Scientist: A loop tryptophan, flanked by tyrosines, stands out at this site on a C-type lectin domain-containing protein from Panagrolaimus davidi.

The target sequence: MTCDYARKLCSNLSSTLTSIHSAKENIFIAGISLSNEYNATAYTAIGLIGEKNTWKWLDGTAYNFTNMYYWDDQIGTPKDGFCAYMRTQAQDIYLSTWFKHEVNFRGFKQAVCKMNANL

The starting nanobody: QVQLVESGGGLVQAGGSLRLSCAASGFKYKILQDAWYRQAPGKEREWVAAIARNSGKIRYADSVKGRFTISRDNAKNTVYLQMNSLKPEDTAVYYCNVEESDRGDRLDNYWGQGTQVTVSA

A model of the two together, with the target as the first chain:
């Protein structure tokens, strides 16, 4: 699936792609998303999108925590047309770490939705 | 063009040792990790070991921990798998894998052609 499809999937469930605000929450999300698949495309979509050279959560909550992989100016920097995913393969060196990708990338295996509060 | 060339496979008796090499060339961008996978006939390809390029962090599959050692020679751009105390269950085609970050925009995975390891009883 793509990031755009994952957004629609959550919206159709009266939900939003999850935000993450602590190391404890990050470990929890990784745990419920854990996969034994051994290919590089076994990724989990989260609710982070690049906009105006900043990262922002789709659910509107503050960007006050990150587990984004950064290396030089090339990797991890926010960019329009990009979303983020979490690596959720059980044996992955980068397990629970976030990486950016183009929104049209079709390799996400799953998505984590956070239920919206009802009125 | 990206090239990954494995070598060092062969036939060995149980309890023996082999050292696999994967020489890499043609990468343009940062490499996140080097890894070894294996596939026995009629089975799914399974992960064996990985080493992170930036931090040097290493992980092993439980089935090989304590027997296999992954290492990297940066000057030769080569990753190694030292396989000791080999068992017939280790018989497989071994593949090296490299994960490259394409300008930080996406991740690409490259695979070698594989090298056969056969462990006789």
């Amino acid at each position: 699936m793509t990031c755009d499809y994952a957004r629609k999937l959550c919206s159709n469930l009266s939900s939003t792609l999850t935000s993450i605000h602590s190391a404890k929450e990050n470990i929890f999300i990784a745990g419920i998303s854990l996969s034994n698949e051994y290919n590089a495309t076994a990724y989990t979509a989260i609710g982070l999108i690049g906009e105006k050279n900043t990262w922002k959560w789709l659910d509107g909550t503050a960007y006050n925590f990150t587990n984004m992989y950064y290396w030089d100016d090339q990797i991890g920097t926010p960019k329009d047309g990009f979303c983020a995913y979490m690596r959720t393969q059980a044996q992955d060196i980068y397990l629970s770490t976030w990486f950016k990708h183009e929104v049209n990338f079709r390799g996400f295996k799953q998505a984590v939705c956070k239920m919206n509060a009802n009125l | 063009q990206v090239q990954l060339v494995e070598s060092g496979g062969g036939l060995v008796q149980a309890g023996g040792s082999l050292r696999l090499s994967c020489a890499a060339s043609g990468f343009k961008y940062k490499i996140l990790q080097d890894a070894w996978y294996r596939q026995a006939p009629g089975k799914e390809r399974e992960w064996v070991a990985a080493i992170a390029r930036n931090s040097g962090k290493i992980r092993y599959a439980d089935s090989v921990k304590g027997r296999f050692t992954i290492s990297r020679d940066n000057a030769k751009n080569t990753v190694y798998l030292q396989m000791n105390s080999l068992k017939p269950e280790d018989t497989a085609v071994y593949y090296c894998n490299v994960e490259e970050s394409d300008r930080g925009d996406r991740l690409d995975n490259y695979w070698g052609q594989g090298t056969q390891v056969t462990v006789s009883a």

Colleague: That is the target's Trp71, touched by the binder's CDR1 and CDR2 loops. Numbering is sequential along each chain. All structures and binding effects here are computed, with no experimental measurements.

Scientist: Binder Lys30 touches target Trp71 and Ile75 and pairs with Asp72. Binder Leu32 lies against target Tyr69, Trp71, Tyr94 and Phe99, while Gly104 in CDR3 only grazes the surface. What does K30F/L32W/G104Y do?

Colleague: The modelled interaction gets much weaker. No reliable pose emerges, though a lost salt bridge and added bulk are plausible causes.

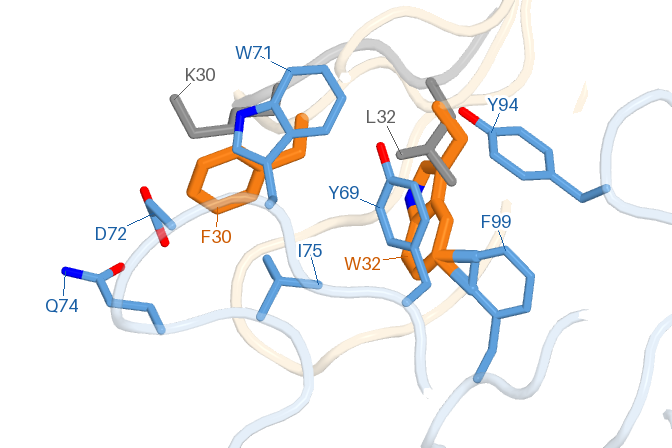
L32W and K30F near target Trp71, Asp72 and Tyr94, with old side chains gray, new ones orange and target residues blue. In every panel, a dashed line is a polar contact in that particular model; the text goes by what most predictions agree on, which may be fewer bonds.

Scientist: Back at the start, what about K30R/R103Y/D105G? Besides that lysine, it changes Arg103, which brushes target Gln74, and Asp105, which meets target Lys79 and Phe82 near Glu102.

Colleague: The modelled interaction strengthens, making this the best design so far. Arg30 keeps the lysine's contacts, Tyr103 rests on target Gln74, and Gly105's backbone hydrogen-bonds to target His101. Relieving repulsion from Glu102 may outweigh losing the Lys79 salt bridge, but no edit is isolated.

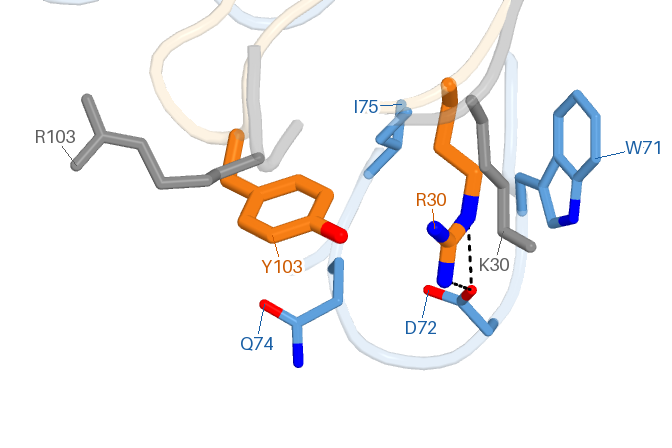
K30R and R103Y beside target Trp71, Asp72, Gln74 and Ile75.

Scientist: From there, R30G/R53S/G104P? Both arginines touch target Trp71, and Gly104 bonds backbone to backbone with target Glu102.

Colleague: Predicted binding is far weaker, with no dependable pose. The small residues probably uncover Trp71, and proline may distort CDR3.

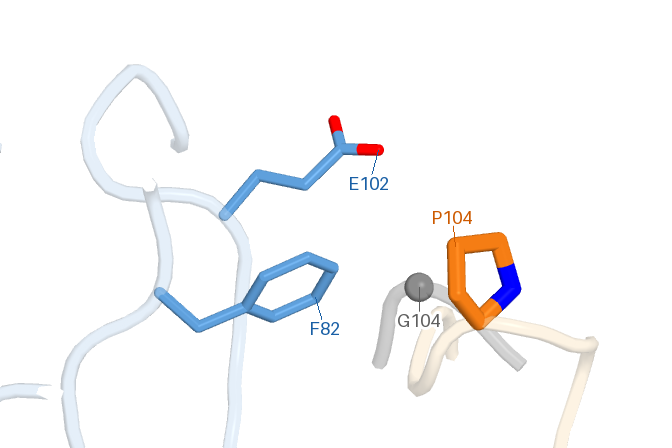
G104P with target Phe82 and Glu102.

Scientist: Leu32 now touches target Tyr69, Tyr94 and Phe99, and Gln33 meets target Ile93. How does L32I/Q33Y fare?

Colleague: It weakens the modelled interaction. Ile32 keeps those contacts and Tyr33 adds target Tyr94, but binder Arg45 and Lys57 lose target Asn39 and Ile93 respectively, suggesting a cost elsewhere in the fit.

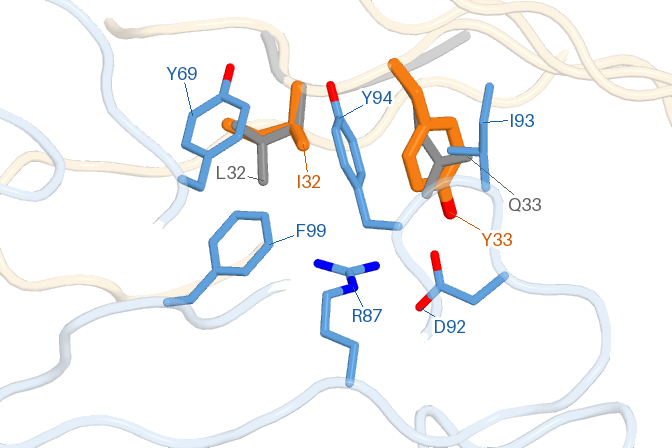
L32I/Q33Y among target Tyr69, Ile93, Tyr94 and Phe99.

Scientist: And S101A, where the serine hardly reaches target Ile75?

Colleague: The predicted interaction gets weaker. Alanine grazes Ile75 too, so local contacts don't explain it. Elsewhere, binder Ala50 gains target Ile93, and binder Arg45 loses its bond to target Asn39.

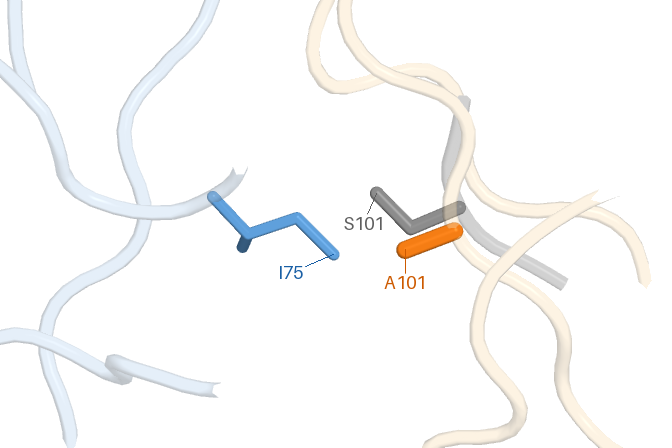
S101A next to target Ile75.

Scientist: Binder Arg106 leans on target Phe105. What happens with R106Y?

Colleague: The modelled interaction gets stronger, and the edit carries forward. Tyrosine covers target His101, Glu102 and Phe105, while binder Gly104 gains a backbone bond to His101. A flat ring likely fits this partly aromatic patch better than a flexible, charged chain.

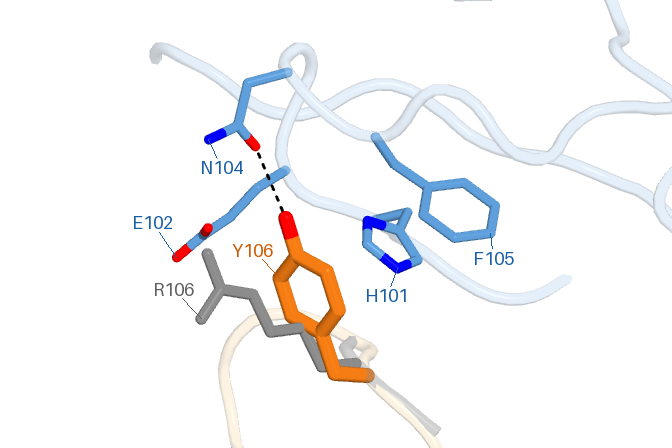
R106Y with target His101, Glu102 and Phe105.

Scientist: What of L32I/Y103N/G104T? Leu32 has its three aromatic partners, Tyr103 touches target Gln74, and Gly104 bonds to target His101 and Glu102.

Colleague: This mutant's predicted binding is much weaker. Ile32 holds its contacts, but Asn103 scarcely reaches Gln74 and Thr104 loses the His101 bond. Either loss could contribute.

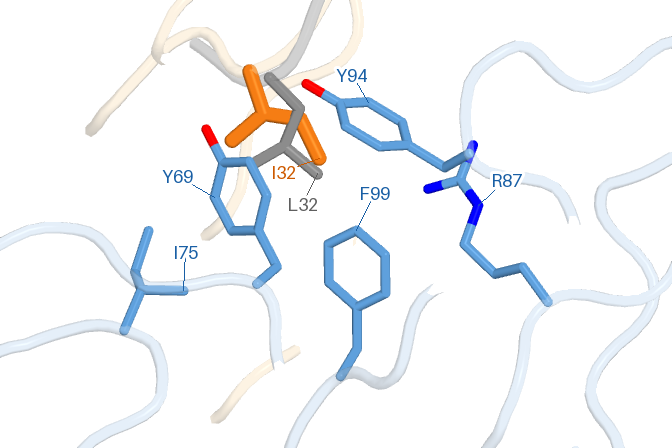
L32I amid target Tyr69, Tyr94 and Phe99.

Scientist: L32F/G105T/L107V changes that same leucine, the glycine bonded to target His101, and a leucine against target Tyr43. The result?

Colleague: A far weaker modelled interaction. The pose shifts, Phe32 loses the backbone bond to target Tyr94, Thr105 trades its bond for packing, and Val107 has no steady partner. Added bulk may displace the loops.

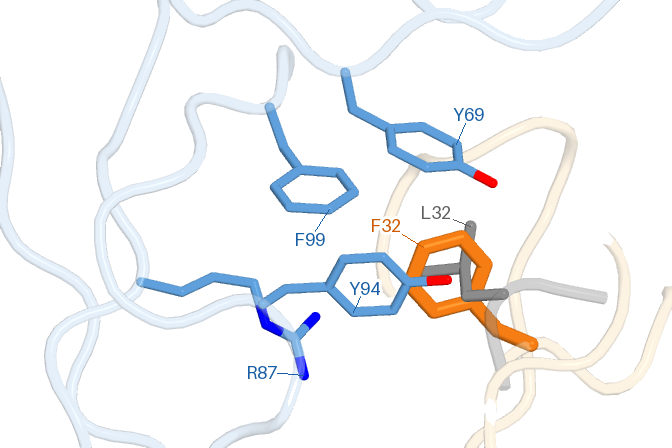
L32F beside target Tyr69, Arg87, Tyr94 and Phe99.

Scientist: Ile31 skims target Tyr69, and Gly104 has its two backbone bonds. How about I31V/G104M?

Colleague: Predicted binding strengthens, so this becomes the best design so far. Val31 only brushes target Trp71. Met104 keeps both bonds and lies against target Phe82 and Glu102, and binder Tyr106 gains a hydrogen bond to that glutamate. Methionine's nonpolar packing plausibly helps, though the edits aren't separated.

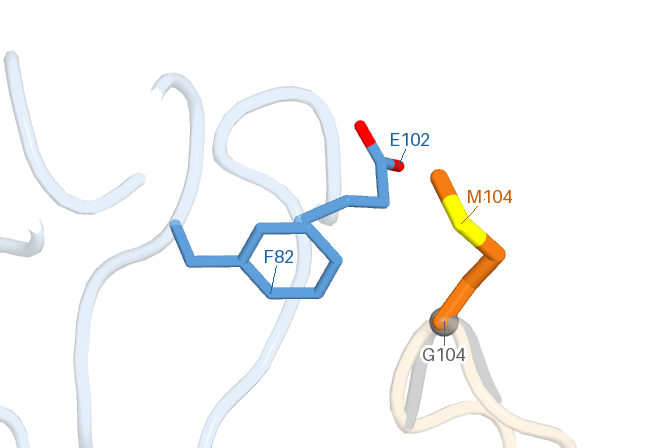
G104M with target Phe82 and Glu102.

Scientist: And L32W/R59Y/Y106R? Binder Leu32 and Tyr106 occupy their aromatic patches, while Arg59 touches target Ile93 and bonds to Asp92's backbone.

Colleague: The modelled interaction weakens sharply. Without a trustworthy pose, I can only suspect crowding by tryptophan and the loss of Tyr106's ring.

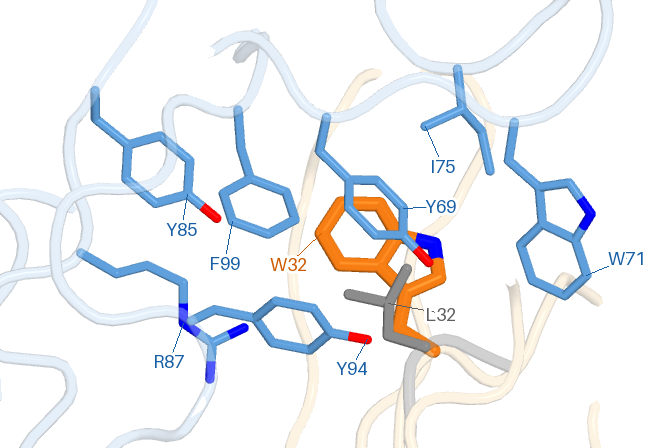
L32W among target Tyr69, Trp71, Tyr94 and Phe99.

Scientist: Val31 grazes target Trp71, Gln33 meets target Ile93 and Tyr94, and Tyr103 covers target Gln74 and Ile75. What does V31Y/Q33H/Y103K give?

Colleague: Much weaker predicted binding. His33 keeps its partners, but Tyr31 finds no stable contact, Lys103 merely skims the surface, and binder Leu32 loses target Phe99. Reduced packing is a likely cause.

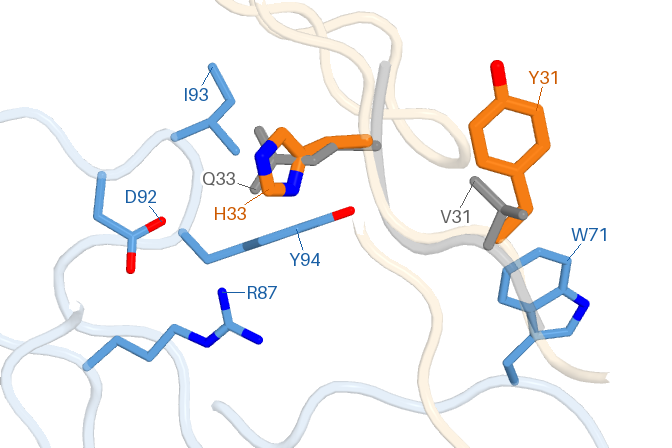
Q33H and V31Y near target Trp71, Ile93 and Tyr94.

Scientist: K57V/Y106R? Lys57 rests on target Ile93, and Tyr106 on target His101, Glu102 and Phe105.

Colleague: The computed interaction gets far weaker. Val57 hardly reaches Ile93, Arg106 retains only Phe105, and binder Met104 loses its His101 bond. That fits the earlier preference for tyrosine, though valine may also cost something.

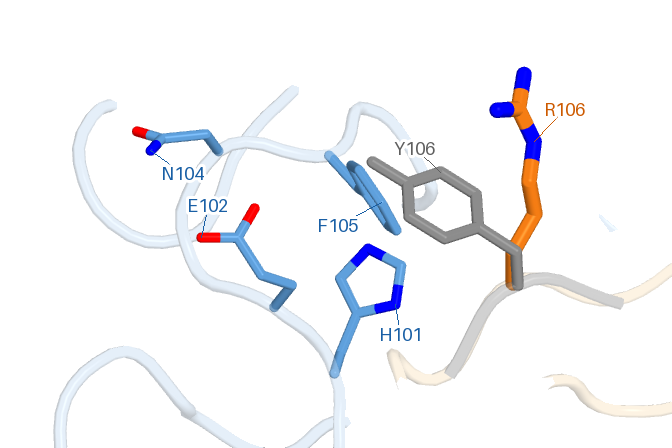
Y106R beside target His101, Glu102 and Phe105.

Scientist: What about S101H/Y106H, changing that tyrosine and the serine near target Ile75?

Colleague: Modelled binding weakens greatly. The binder's His101 reaches target Phe99, and its His106 holds target His101 and Glu102 but not Phe105. Binder Gln33, Asn54 and Met104 each lose a contact, so the disturbance seems to spread.

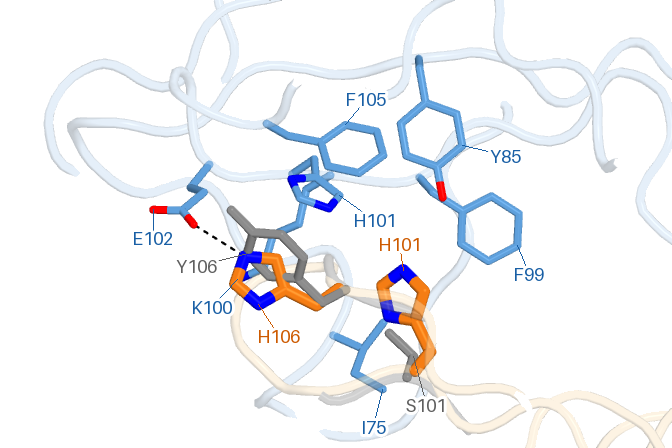
S101H/Y106H with target Phe99, His101, Glu102 and Phe105.

Scientist: Val31 is peripheral, Glu99 forms a salt bridge with target Arg87, and Gly105 bonds to target His101. How does V31E/E99Y/G105D do?

Colleague: The predicted interaction is much weaker, and the pose is uncertain. The mutant removes Arg87's charge partner and may restore repulsion from target Glu102.

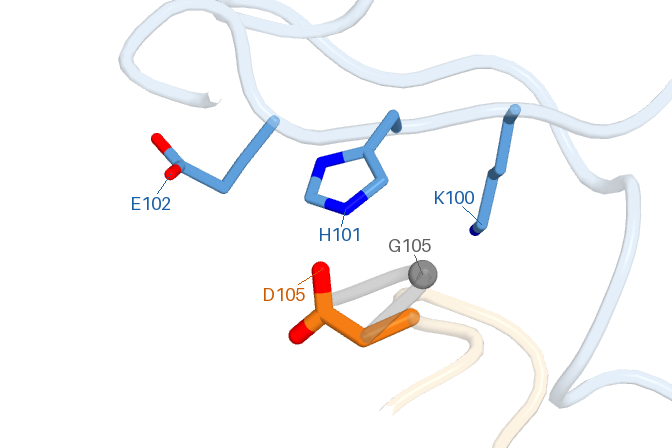
G105D laid onto the earlier design's pose, near target Lys100, His101 and Glu102.

Scientist: And R30N/Y103L/Y106G? Arg30 holds target Trp71, Asp72 and Ile75, while the tyrosines cover the target's Gln74 and Phe105 patches.

Colleague: It makes the modelled interaction far weaker. Asn30 meets target Tyr69 and Trp71 without a salt bridge, Leu103 keeps only Gln74, and Gly106 offers just a backbone bond to target His101. The smaller side chains probably bury too little surface.

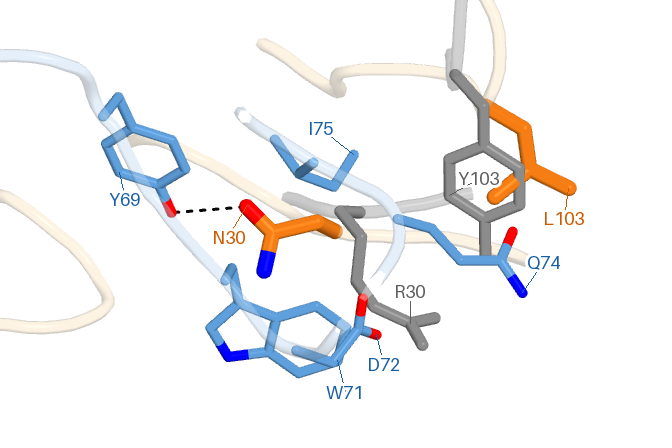
R30N and Y103L near target Trp71, Asp72, Gln74 and Ile75.

Scientist: What if L32Y/Y106G replaces the leucine against target Tyr94 and the tyrosine against target Phe105?

Colleague: Predicted binding gets much weaker. Tyr32 adds target Ile75, but Gly106 makes little contact, binder Tyr103 loses target Gln74, and binder Met104 loses both backbone bonds. Tyr106's ring may help seat CDR3.

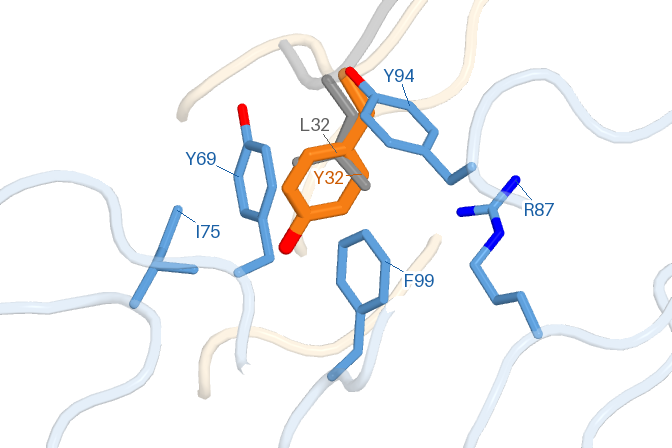
L32Y amid target Tyr69, Ile75, Tyr94 and Phe99.

Scientist: Arg59 engages target Asp92 and Ile93, and Gly105 bonds to target His101. What comes of R59F/G105Q?

Colleague: A far weaker modelled interaction, with no convincing pose. Phenylalanine cannot replace arginine's side-chain hydrogen bond, and glutamine may not fit where glycine does.

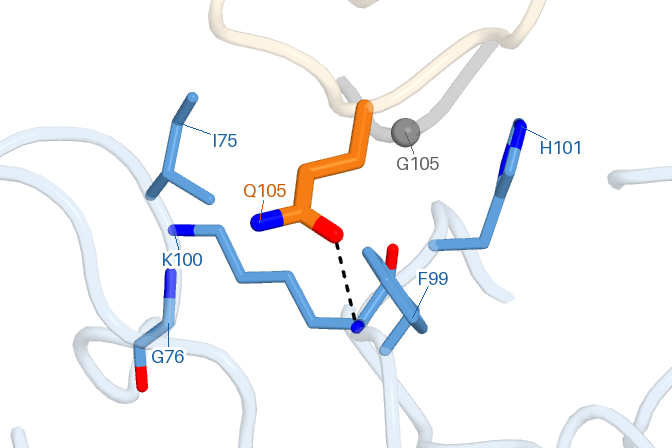
G105Q near target Phe99, Lys100 and His101.

Scientist: Which design is best overall?

Colleague: The one carrying K30R/I31V/R103Y/G104M/D105G/R106Y. Its predicted interaction is far stronger than the starting nanobody's, and its interface is modelled with confidence.

Its sequence: QVQLVESGGGLVQAGGSLRLSCAASGFKYRVLQDAWYRQAPGKEREWVAAIARNSGKIRYADSVKGRFTISRDNAKNTVYLQMNSLKPEDTAVYYCNVEESDYMGYLDNYWGQGTQVTVSA

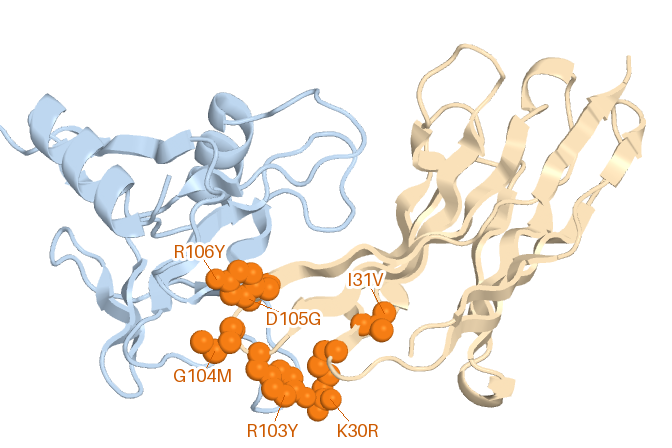
The final complex, with the target pale blue, the binder pale orange and side chains that differ from the start as orange spheres.

Scientist: So what does this target want from a binder?

Colleague: In CDR1, the predictions favor a long, positive residue at 30, spanning target Trp71 and Asp72, and leucine at 32, among target Tyr69, Tyr94 and Phe99. In CDR2, they favor keeping Lys57 and Arg59 against target Ile93.

In CDR3, they favor an acid at 99 facing target Arg87, serine at 101, tyrosine at 103 over target Gln74 and Ile75, and methionine at 104 on target Phe82. Glycine at 105 suits the backbone's close approach to the target strand carrying His101 and Glu102. Tyrosine at 106, reaching that strand and target Phe105, is the only gain traced to a single edit.

They disfavor replacing binder Leu32, adding a side chain at 105, or giving up either tyrosine or salt bridge, although most of those warnings rest on mutants with several edits.